The target is a histidine phosphatase family protein from Pontibacterium.

Target sequence: MRTLTLDLLRHGETKAQGIYQGVTDVPLSVTGQKQMERAVSRSIGWQKVLYSPLQRCAQSAIKVAAQYGLSCAEVAWLQEYDFGDWDGRTLSEVYSEQPERVDAFWRDPAHNTPPGGESIKALQQRVLSGRDGLLNDSDDHLLLVTHGGVIRTLIADCLKIDPARWSHIRLDHAHFTRLRFYCDQTQIWPELVTCNVAQLPSQAL

Starting binder sequence: SSEEELAKELRKKGFSEKETKLIVSFQKNYKAIMKYSFEELADIVKEYIPDEEQARKIVLVIILGALEKNVEEFS

In silico complex, binder last:
Amino acid sequence: MRTLTLDLLRHGETKAQGIYQGVTDVPLSVTGQKQMERAVSRSIGWQKVLYSPLQRCAQSAIKVAAQYGLSCAEVAWLQEYDFGDWDGRTLSEVYSEQPERVDAFWRDPAHNTPPGGESIKALQQRVLSGRDGLLNDSDDHLLLVTHGGVIRTLIADCLKIDPARWSHIRLDHAHFTRLRFYCDQTQIWPELVTCNVAQLPSQAL
Amino acid sequence: SSEEELAKELRKKGFSEKETKLIVSFQKNYKAIMKYSFEELADIVKEYIPDEEQARKIVLVIILGALEKNVEEFS
């Protein structure tokens, strides 16, 4: 029996507003950098830091790893949802051009994909496959610096939440969600330990 | 931002007190807004703001505000 604890840290506020920020590589704002510094102001016993390749995650992850002497690795499956042709464009511009597609995506994301974008099923497949790969490693407590879409994918798998209800999960900038996985060779038992907290307690909850 | 901050921004853009209160009221339910089409929201808003052009302007503000929050929270 192995227990894996994942501390999922959503990146801080970014410099861009009112655009689709999937794979568009927007940096953290000054406020976002300070949010991340406060969130990781003390070590929680992490053994390694994994992070999205996008700079809004990578910037802070590399600093945290250096601050606490941890190994770190850039991990592709932690990258945000790819909004395809919408990525990097303003919300008003896309809505003006494709109002029915925008409405359909947000109403039923499981069956509607932005043009040229990633399906929700594809997001689920890469995130869950990557998480399952961590269960084969020897580390028991990891910090993952990532995005709202990835964190929602992981929570939703634990609780069997339909994609249309993922927006019902509030995840603030630079907040933590802790998931725990109890596993043997054949089964995984997930636990949502805490969700959307500004700071993790020094003791496990 | 807070409801008060949004109200200030809307008044700076020239929306009336009544129009501002309506927009803020819809923004409290931004997660649900995305299940409505533009025309469905316009029909609802016209019950409060009879001028067609102004009602449609208000609907656009409501939808874009809801999109911004949902996209920010999603990503």

All structures and binding outcomes described here are computed predictions, not measurements.

## Variant 1: Glu72Tyr

Replacing the binder's Glu72 with tyrosine is predicted to impair binding. In the parent (the best design so far, here the starting binder), this residue of the fifth helix rests against target His173 and hydrogen-bonds through its backbone to target Arg10. The variant cannot be placed reliably on the target, perhaps because a rigid ring fits poorly where a slender polar chain sat. Glu72 is retained.

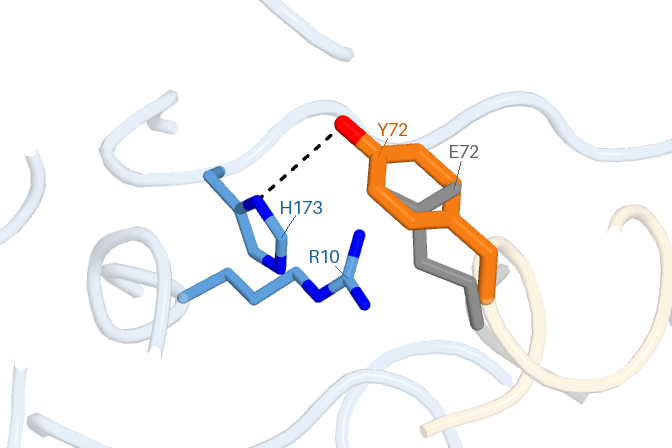
Glu72Tyr beside target Arg10 and His173, with the old side chain in gray, the new one in orange and target residues in blue. Here and below, any dashes link polar atoms that lie close in one sampled model; the text follows the consensus of the predictions, so the two can differ.

## Variant 2: Glu73Lys

Glu73Lys is also predicted to impair binding. The parent's Glu73 makes a backbone hydrogen bond to target Arg152, whereas the lysine variant has no dependable bound structure. Reversing the charge so close to an arginine plausibly introduces repulsion. The parent is unchanged.

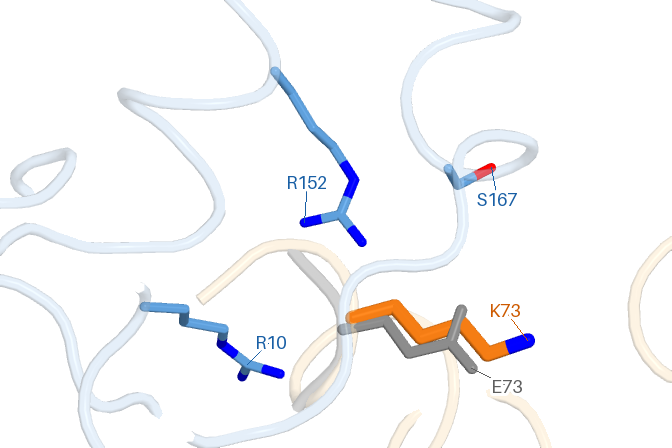
Glu73Lys with target Arg10, Arg152 and Ser167.

## Variant 3: Phe74Asn

With Phe74Asn, predicted binding is severely impaired. The binder's Phe74 nestles among target Tyr81, Phe83 and Trp106, while its backbone hydrogen-bonds to target Arg152 and to the backbone of target Gly149. The variant's position on the target is uncertain. A small polar amide probably cannot supply the broad nonpolar surface that this aromatic cluster favors, and the replacement is discarded.

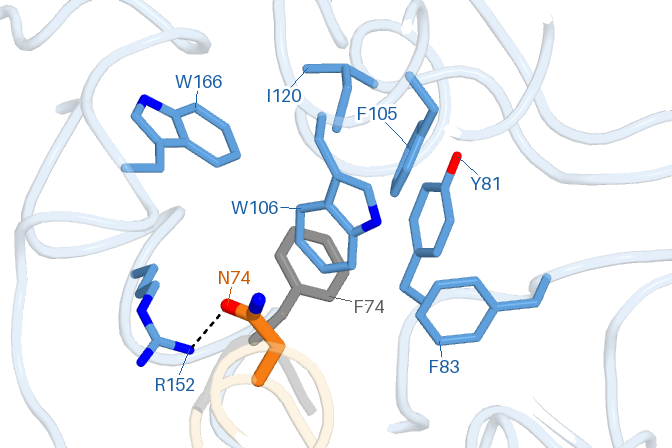
Phe74Asn among target residues including Tyr81, Phe83, Phe105 and Trp106.

## Variant 4: Phe74Glu

Phe74Glu is predicted to impair binding greatly, and again no trustworthy arrangement of the complex emerges. Glutamate could in principle pair with target Arg152, but it would put a charge among aromatic rings. The two polar replacements together suggest that the nonpolar ring is an anchor, so Phe74 stays.

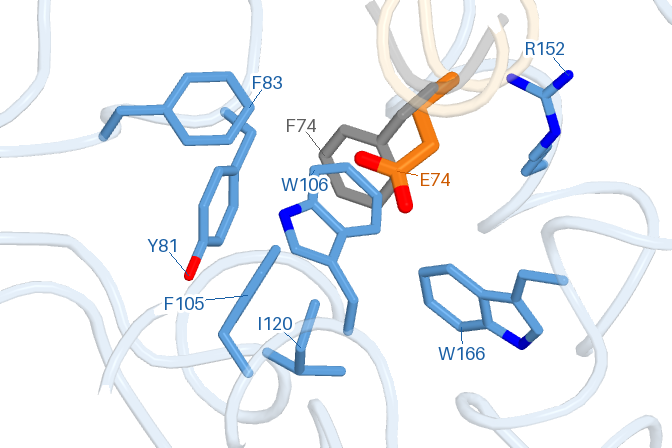
Phe74Glu, overlaid on the parent's pose, with target residues including Tyr81, Phe83, Trp106 and Arg152.

## Variant 5: Ser75Thr

Ser75Thr, at the binder's C-terminus, is predicted to improve binding. Serine lies against target Glu80 and shares a backbone-to-backbone hydrogen bond with target Gly148. Threonine keeps these interactions and also reaches target Phe83. Its extra methyl group likely fills a little space beside that ring without giving up the hydroxyl. This variant becomes the parent.

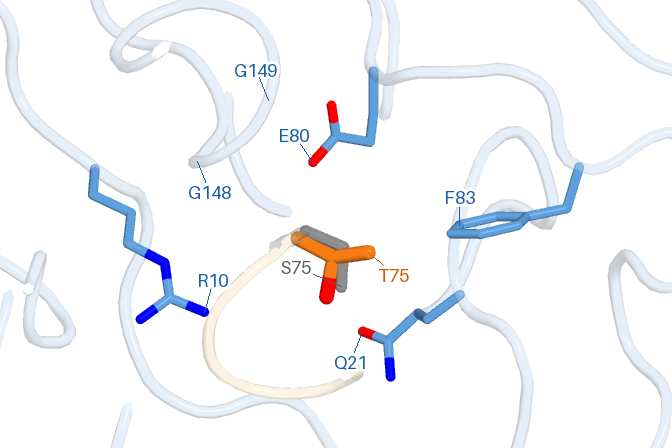
Ser75Thr with target residues including Glu80, Phe83 and Gly148.

## Variant 6: Ser25Glu

Predicted binding improves with Ser25Glu, in the binder's second helix. Neither serine nor glutamate touches the target consistently, so the contacts do not explain the gain. Glutamate generally suits helices better than serine and might stabilize the binder's own fold. The replacement is carried forward.

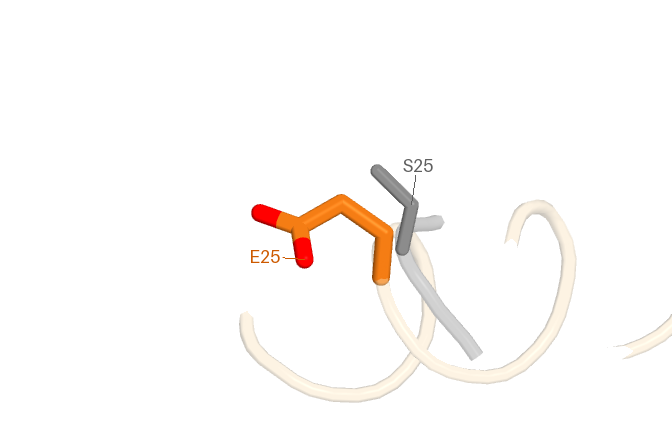
Ser25Glu, with no target residue close enough to be drawn.

## Variant 7: Lys35Gly

Lys35Gly leaves predicted binding essentially unchanged. In the parent, this residue of the third helix makes a backbone hydrogen bond to target Arg107, which glycine only grazes. Elsewhere, binder Phe74 gains a contact with target Arg152. The changes may offset each other, or the lysine may contribute little. The parent keeps Lys35.

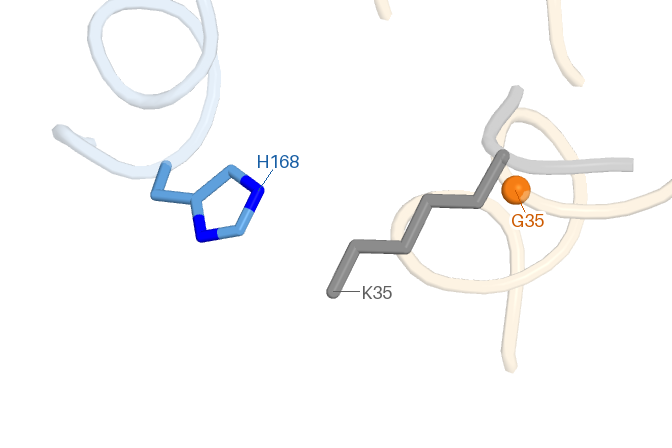
Lys35Gly near target His168.

## Variant 8: Thr75Lys

A large impairment of binding is predicted for Thr75Lys. As modelled in the current parent, Thr75 fits against target Gln21, Glu80 and Phe83, with backbone hydrogen bonds to target His11 and Gly148. Lysine leaves the binder without a well-defined placement. Although Glu80 offers an opposite charge, the site seems too confined for a long cationic chain, and Thr75 is kept.

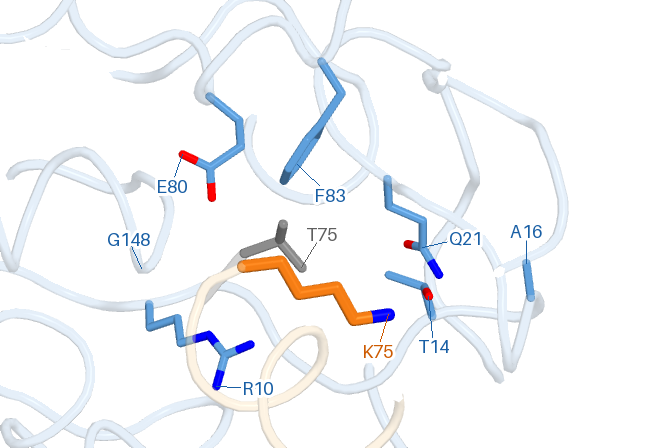
Thr75Lys with target residues including Arg10, Gln21, Glu80 and Phe83.

## Variant 9: Leu67Tyr

Leu67Tyr is predicted to impair binding substantially. From the fifth helix, the binder's leucine meets a nonpolar patch formed by target Tyr95, Val102 and Trp106. Tyrosine still touches these residues and adds a hydrogen bond to target Asp103, but binder Glu68 loses contact with target Leu91. The larger ring may displace the helix, at a cost that the new hydrogen bond does not repay. The variant is set aside.

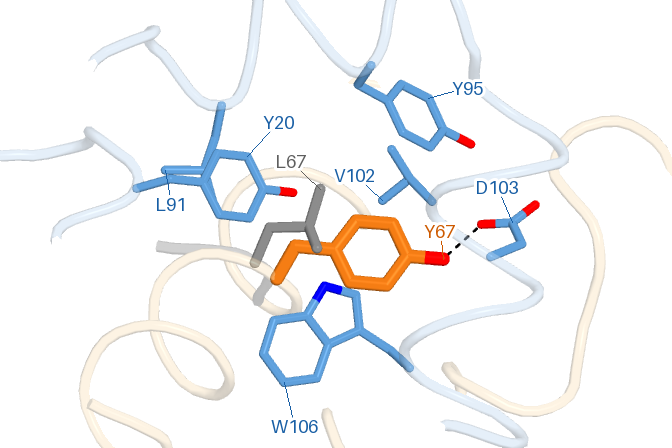
Leu67Tyr with target residues including Tyr95, Val102, Asp103 and Trp106.

## Variant 10: Leu67Phe

Leu67Phe likewise greatly impairs predicted binding. The leucine's fit against target Tyr95, Val102 and Trp106 gives way to a complex of uncertain geometry. Because phenylalanine lacks tyrosine's hydroxyl, the shared difficulty is probably the bulk and flat shape of the ring. Leu67 remains in the parent.

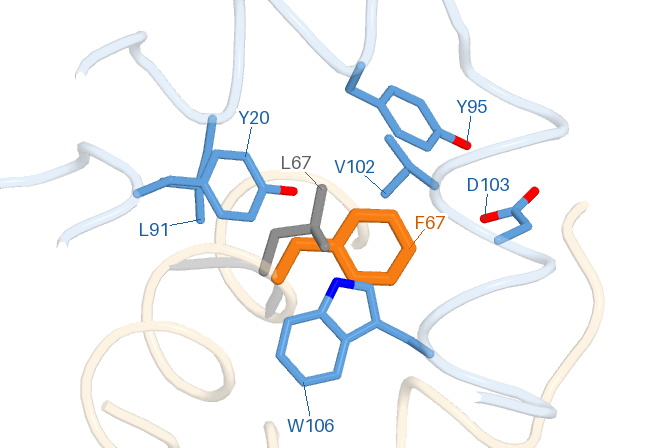
Leu67Phe with target residues including Leu91, Tyr95, Val102 and Trp106.

## Variant 11: Glu73Asp

Shortening the binder's Glu73 to aspartate is predicted to improve binding. Both residues make the same backbone hydrogen bond to target Arg152, so the immediate contacts do not account for the difference. The shorter side chain may hold its negative charge more favorably near the arginine, a reading consistent with the impairment predicted for lysine. Asp73 enters the parent.

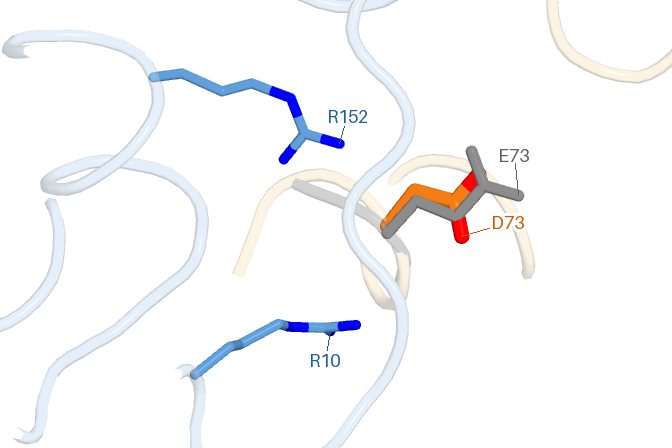
Glu73Asp beside target Arg10 and Arg152.

## Variant 12: Lys35Phe, Tyr36Phe and Phe38Leu

Together, Lys35Phe, Tyr36Phe and Phe38Leu are predicted to impair binding markedly. The original residues only skim the target: Lys35 at Arg107, Ala164 and His168, Tyr36 at Arg107, and Phe38 at Tyr95. In the variant, Phe35 leans on target His168, Phe36 makes a backbone hydrogen bond to target Arg107, and Leu38 brushes target Tyr95 and Asp103.

Farther away, binder Phe74 gains contact with target Gly149, while binder Asn70 parts from target Trp106. Closer contact at the edge may come at the expense of the central fit, but no single replacement can be blamed. None is retained.

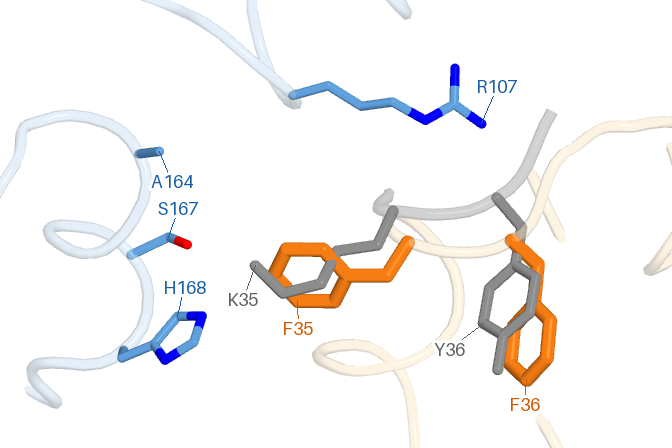
Lys35Phe and Tyr36Phe with target Arg107, Ala164, Ser167 and His168.

## Variant 13: Asn29Asp, Gln54Arg and Val61Ala

The combination of Asn29Asp, Gln54Arg and Val61Ala is predicted to improve binding. Binder position 29 lies in a loop and positions 54 and 61 in the fifth helix, and none engages the target persistently before or after replacement. Binder Val71 even loses its contact with target Leu91, so the interface offers no explanation. An effect on the binder's fold is possible, though the individual contributions cannot be separated. All three pass into the parent.

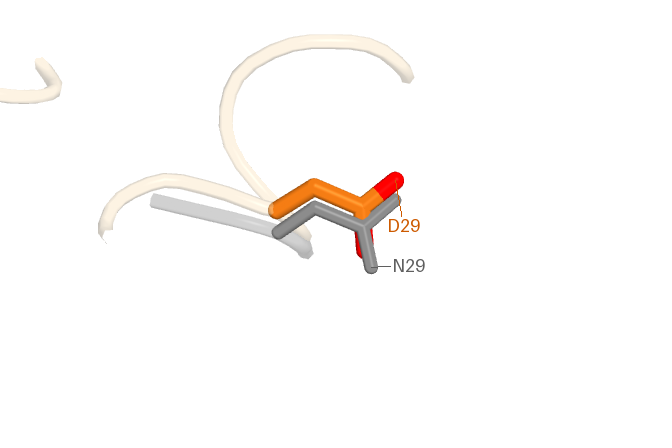
Asn29Asp, with no target residue near enough to be shown.

## Variant 14: Tyr36Ala, Glu68His and Thr75Ser

For Tyr36Ala, Glu68His and Thr75Ser combined, the prediction is strongly impaired binding. Alanine gives up the slight contact of Tyr36 with target Arg107, and histidine keeps Glu68's contact with target Leu91 but not that with target Gly18. Ser75 holds the backbone hydrogen bond to target Gly148 while losing the one to target His11 and the contacts with target Glu80 and Phe83.

Binder Val71 regains target Leu91, but binder Asp73 loses a salt bridge that it makes with target Arg152 in the current parent. A looser C-terminus would agree with the earlier preference for threonine over serine, although the other replacements may also contribute. The parent stands.

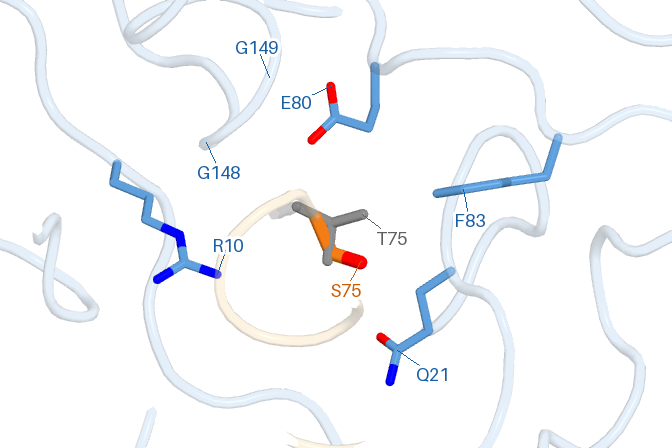
Thr75Ser with target residues including Gln21, Glu80, Phe83 and Gly148.

## Variant 15: Phe26Met

Phe26Met makes no appreciable difference to predicted binding. Neither side chain at this position in the binder's second helix has lasting contact with the target. Methionine presumably serves about as well as phenylalanine within the binder itself. Phe26 is kept.

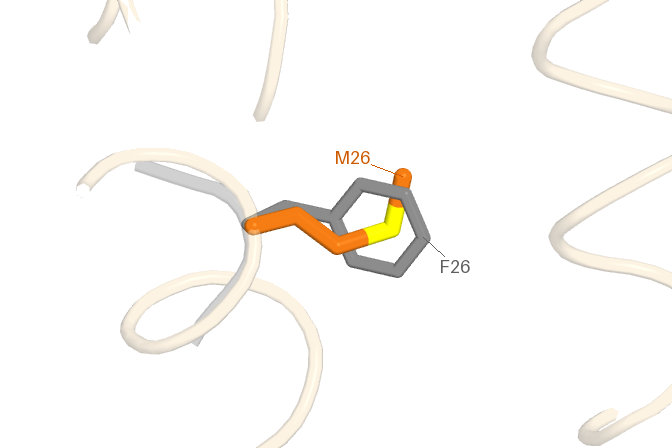
Phe26Met, with no target residue within drawing range.

## Variant 16: Glu72Gln

Binding is predicted to stay about the same with Glu72Gln. Glutamine preserves both the backbone hydrogen bond to target Arg10 and the contact with target His173. Considered alongside the tyrosine variant, this suggests that size and shape matter more than negative charge at binder position 72. The parent retains Glu72.

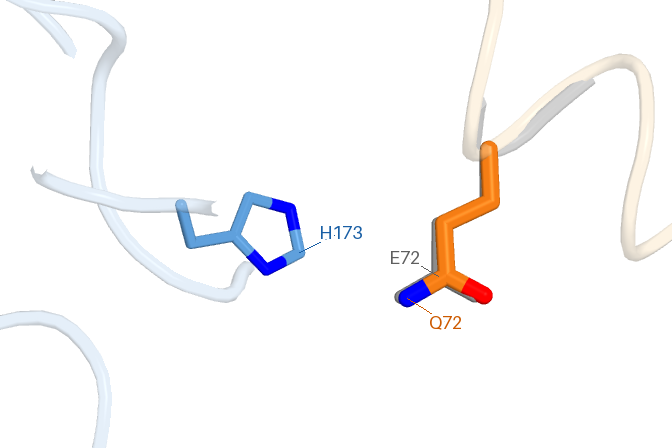
Glu72Gln beside target His173.

## Final design

The best design is variant 13, which carries Ser25Glu, Asn29Asp, Gln54Arg, Val61Ala, Glu73Asp and Ser75Thr. It is predicted to bind far better than the starting binder, and its interface is modelled with confidence.

Final binder sequence: SSEEELAKELRKKGFSEKETKLIVEFQKDYKAIMKYSFEELADIVKEYIPDEERARKIVLAIILGALEKNVEDFT

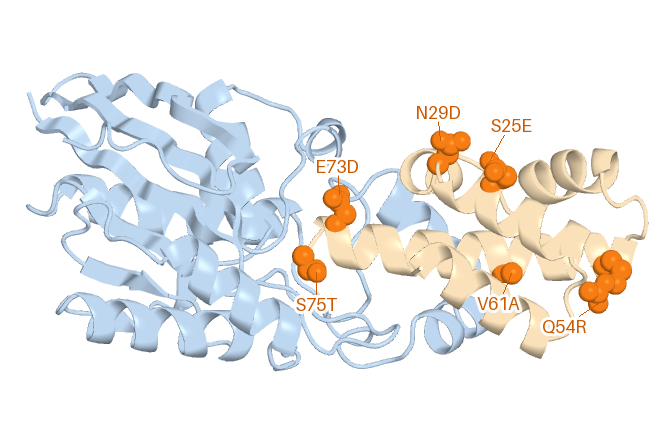
The final complex, with the target in pale blue, the binder in pale orange and the side chains that differ from the start as orange spheres.

## What the predictions favor

The modelled interface rests mainly on the binder's fifth helix and C-terminus. At binder position 74, the predictions favor phenylalanine, set among target Tyr81, Phe83, Phe105 and Trp106, over asparagine or glutamate. Position 75 favors compact threonine, which reaches target Glu80 and Phe83 while its backbone bonds to target His11 and Gly148. Position 73 favors a short acidic side chain that can pair with target Arg152, and position 72 accepts glutamate or glutamine against target His173.

Earlier in the helix, the predictions favor leucine at position 67, against target Tyr95, Val102 and Trp106. Binder Leu60, Ile63 and Leu64 also cover target Tyr95, and binder Met34, Asn70 and Val71 adjoin target Trp106. Binder Glu68 meets target Gly18 and Leu91, and binder Lys31 hydrogen-bonds to the backbone of target Ser167. Apart from position 68, changed only in combination, these supporting positions were not varied, so their preferences remain open.

The predictions argue against aromatic rings at binder positions 67 and 72, polar replacements at 74, and lysine at 73 or 75. They give no support to adding contacts at the edge while loosening those at the center. Replacements away from the interface can also improve predicted binding, for reasons that the contacts do not reveal.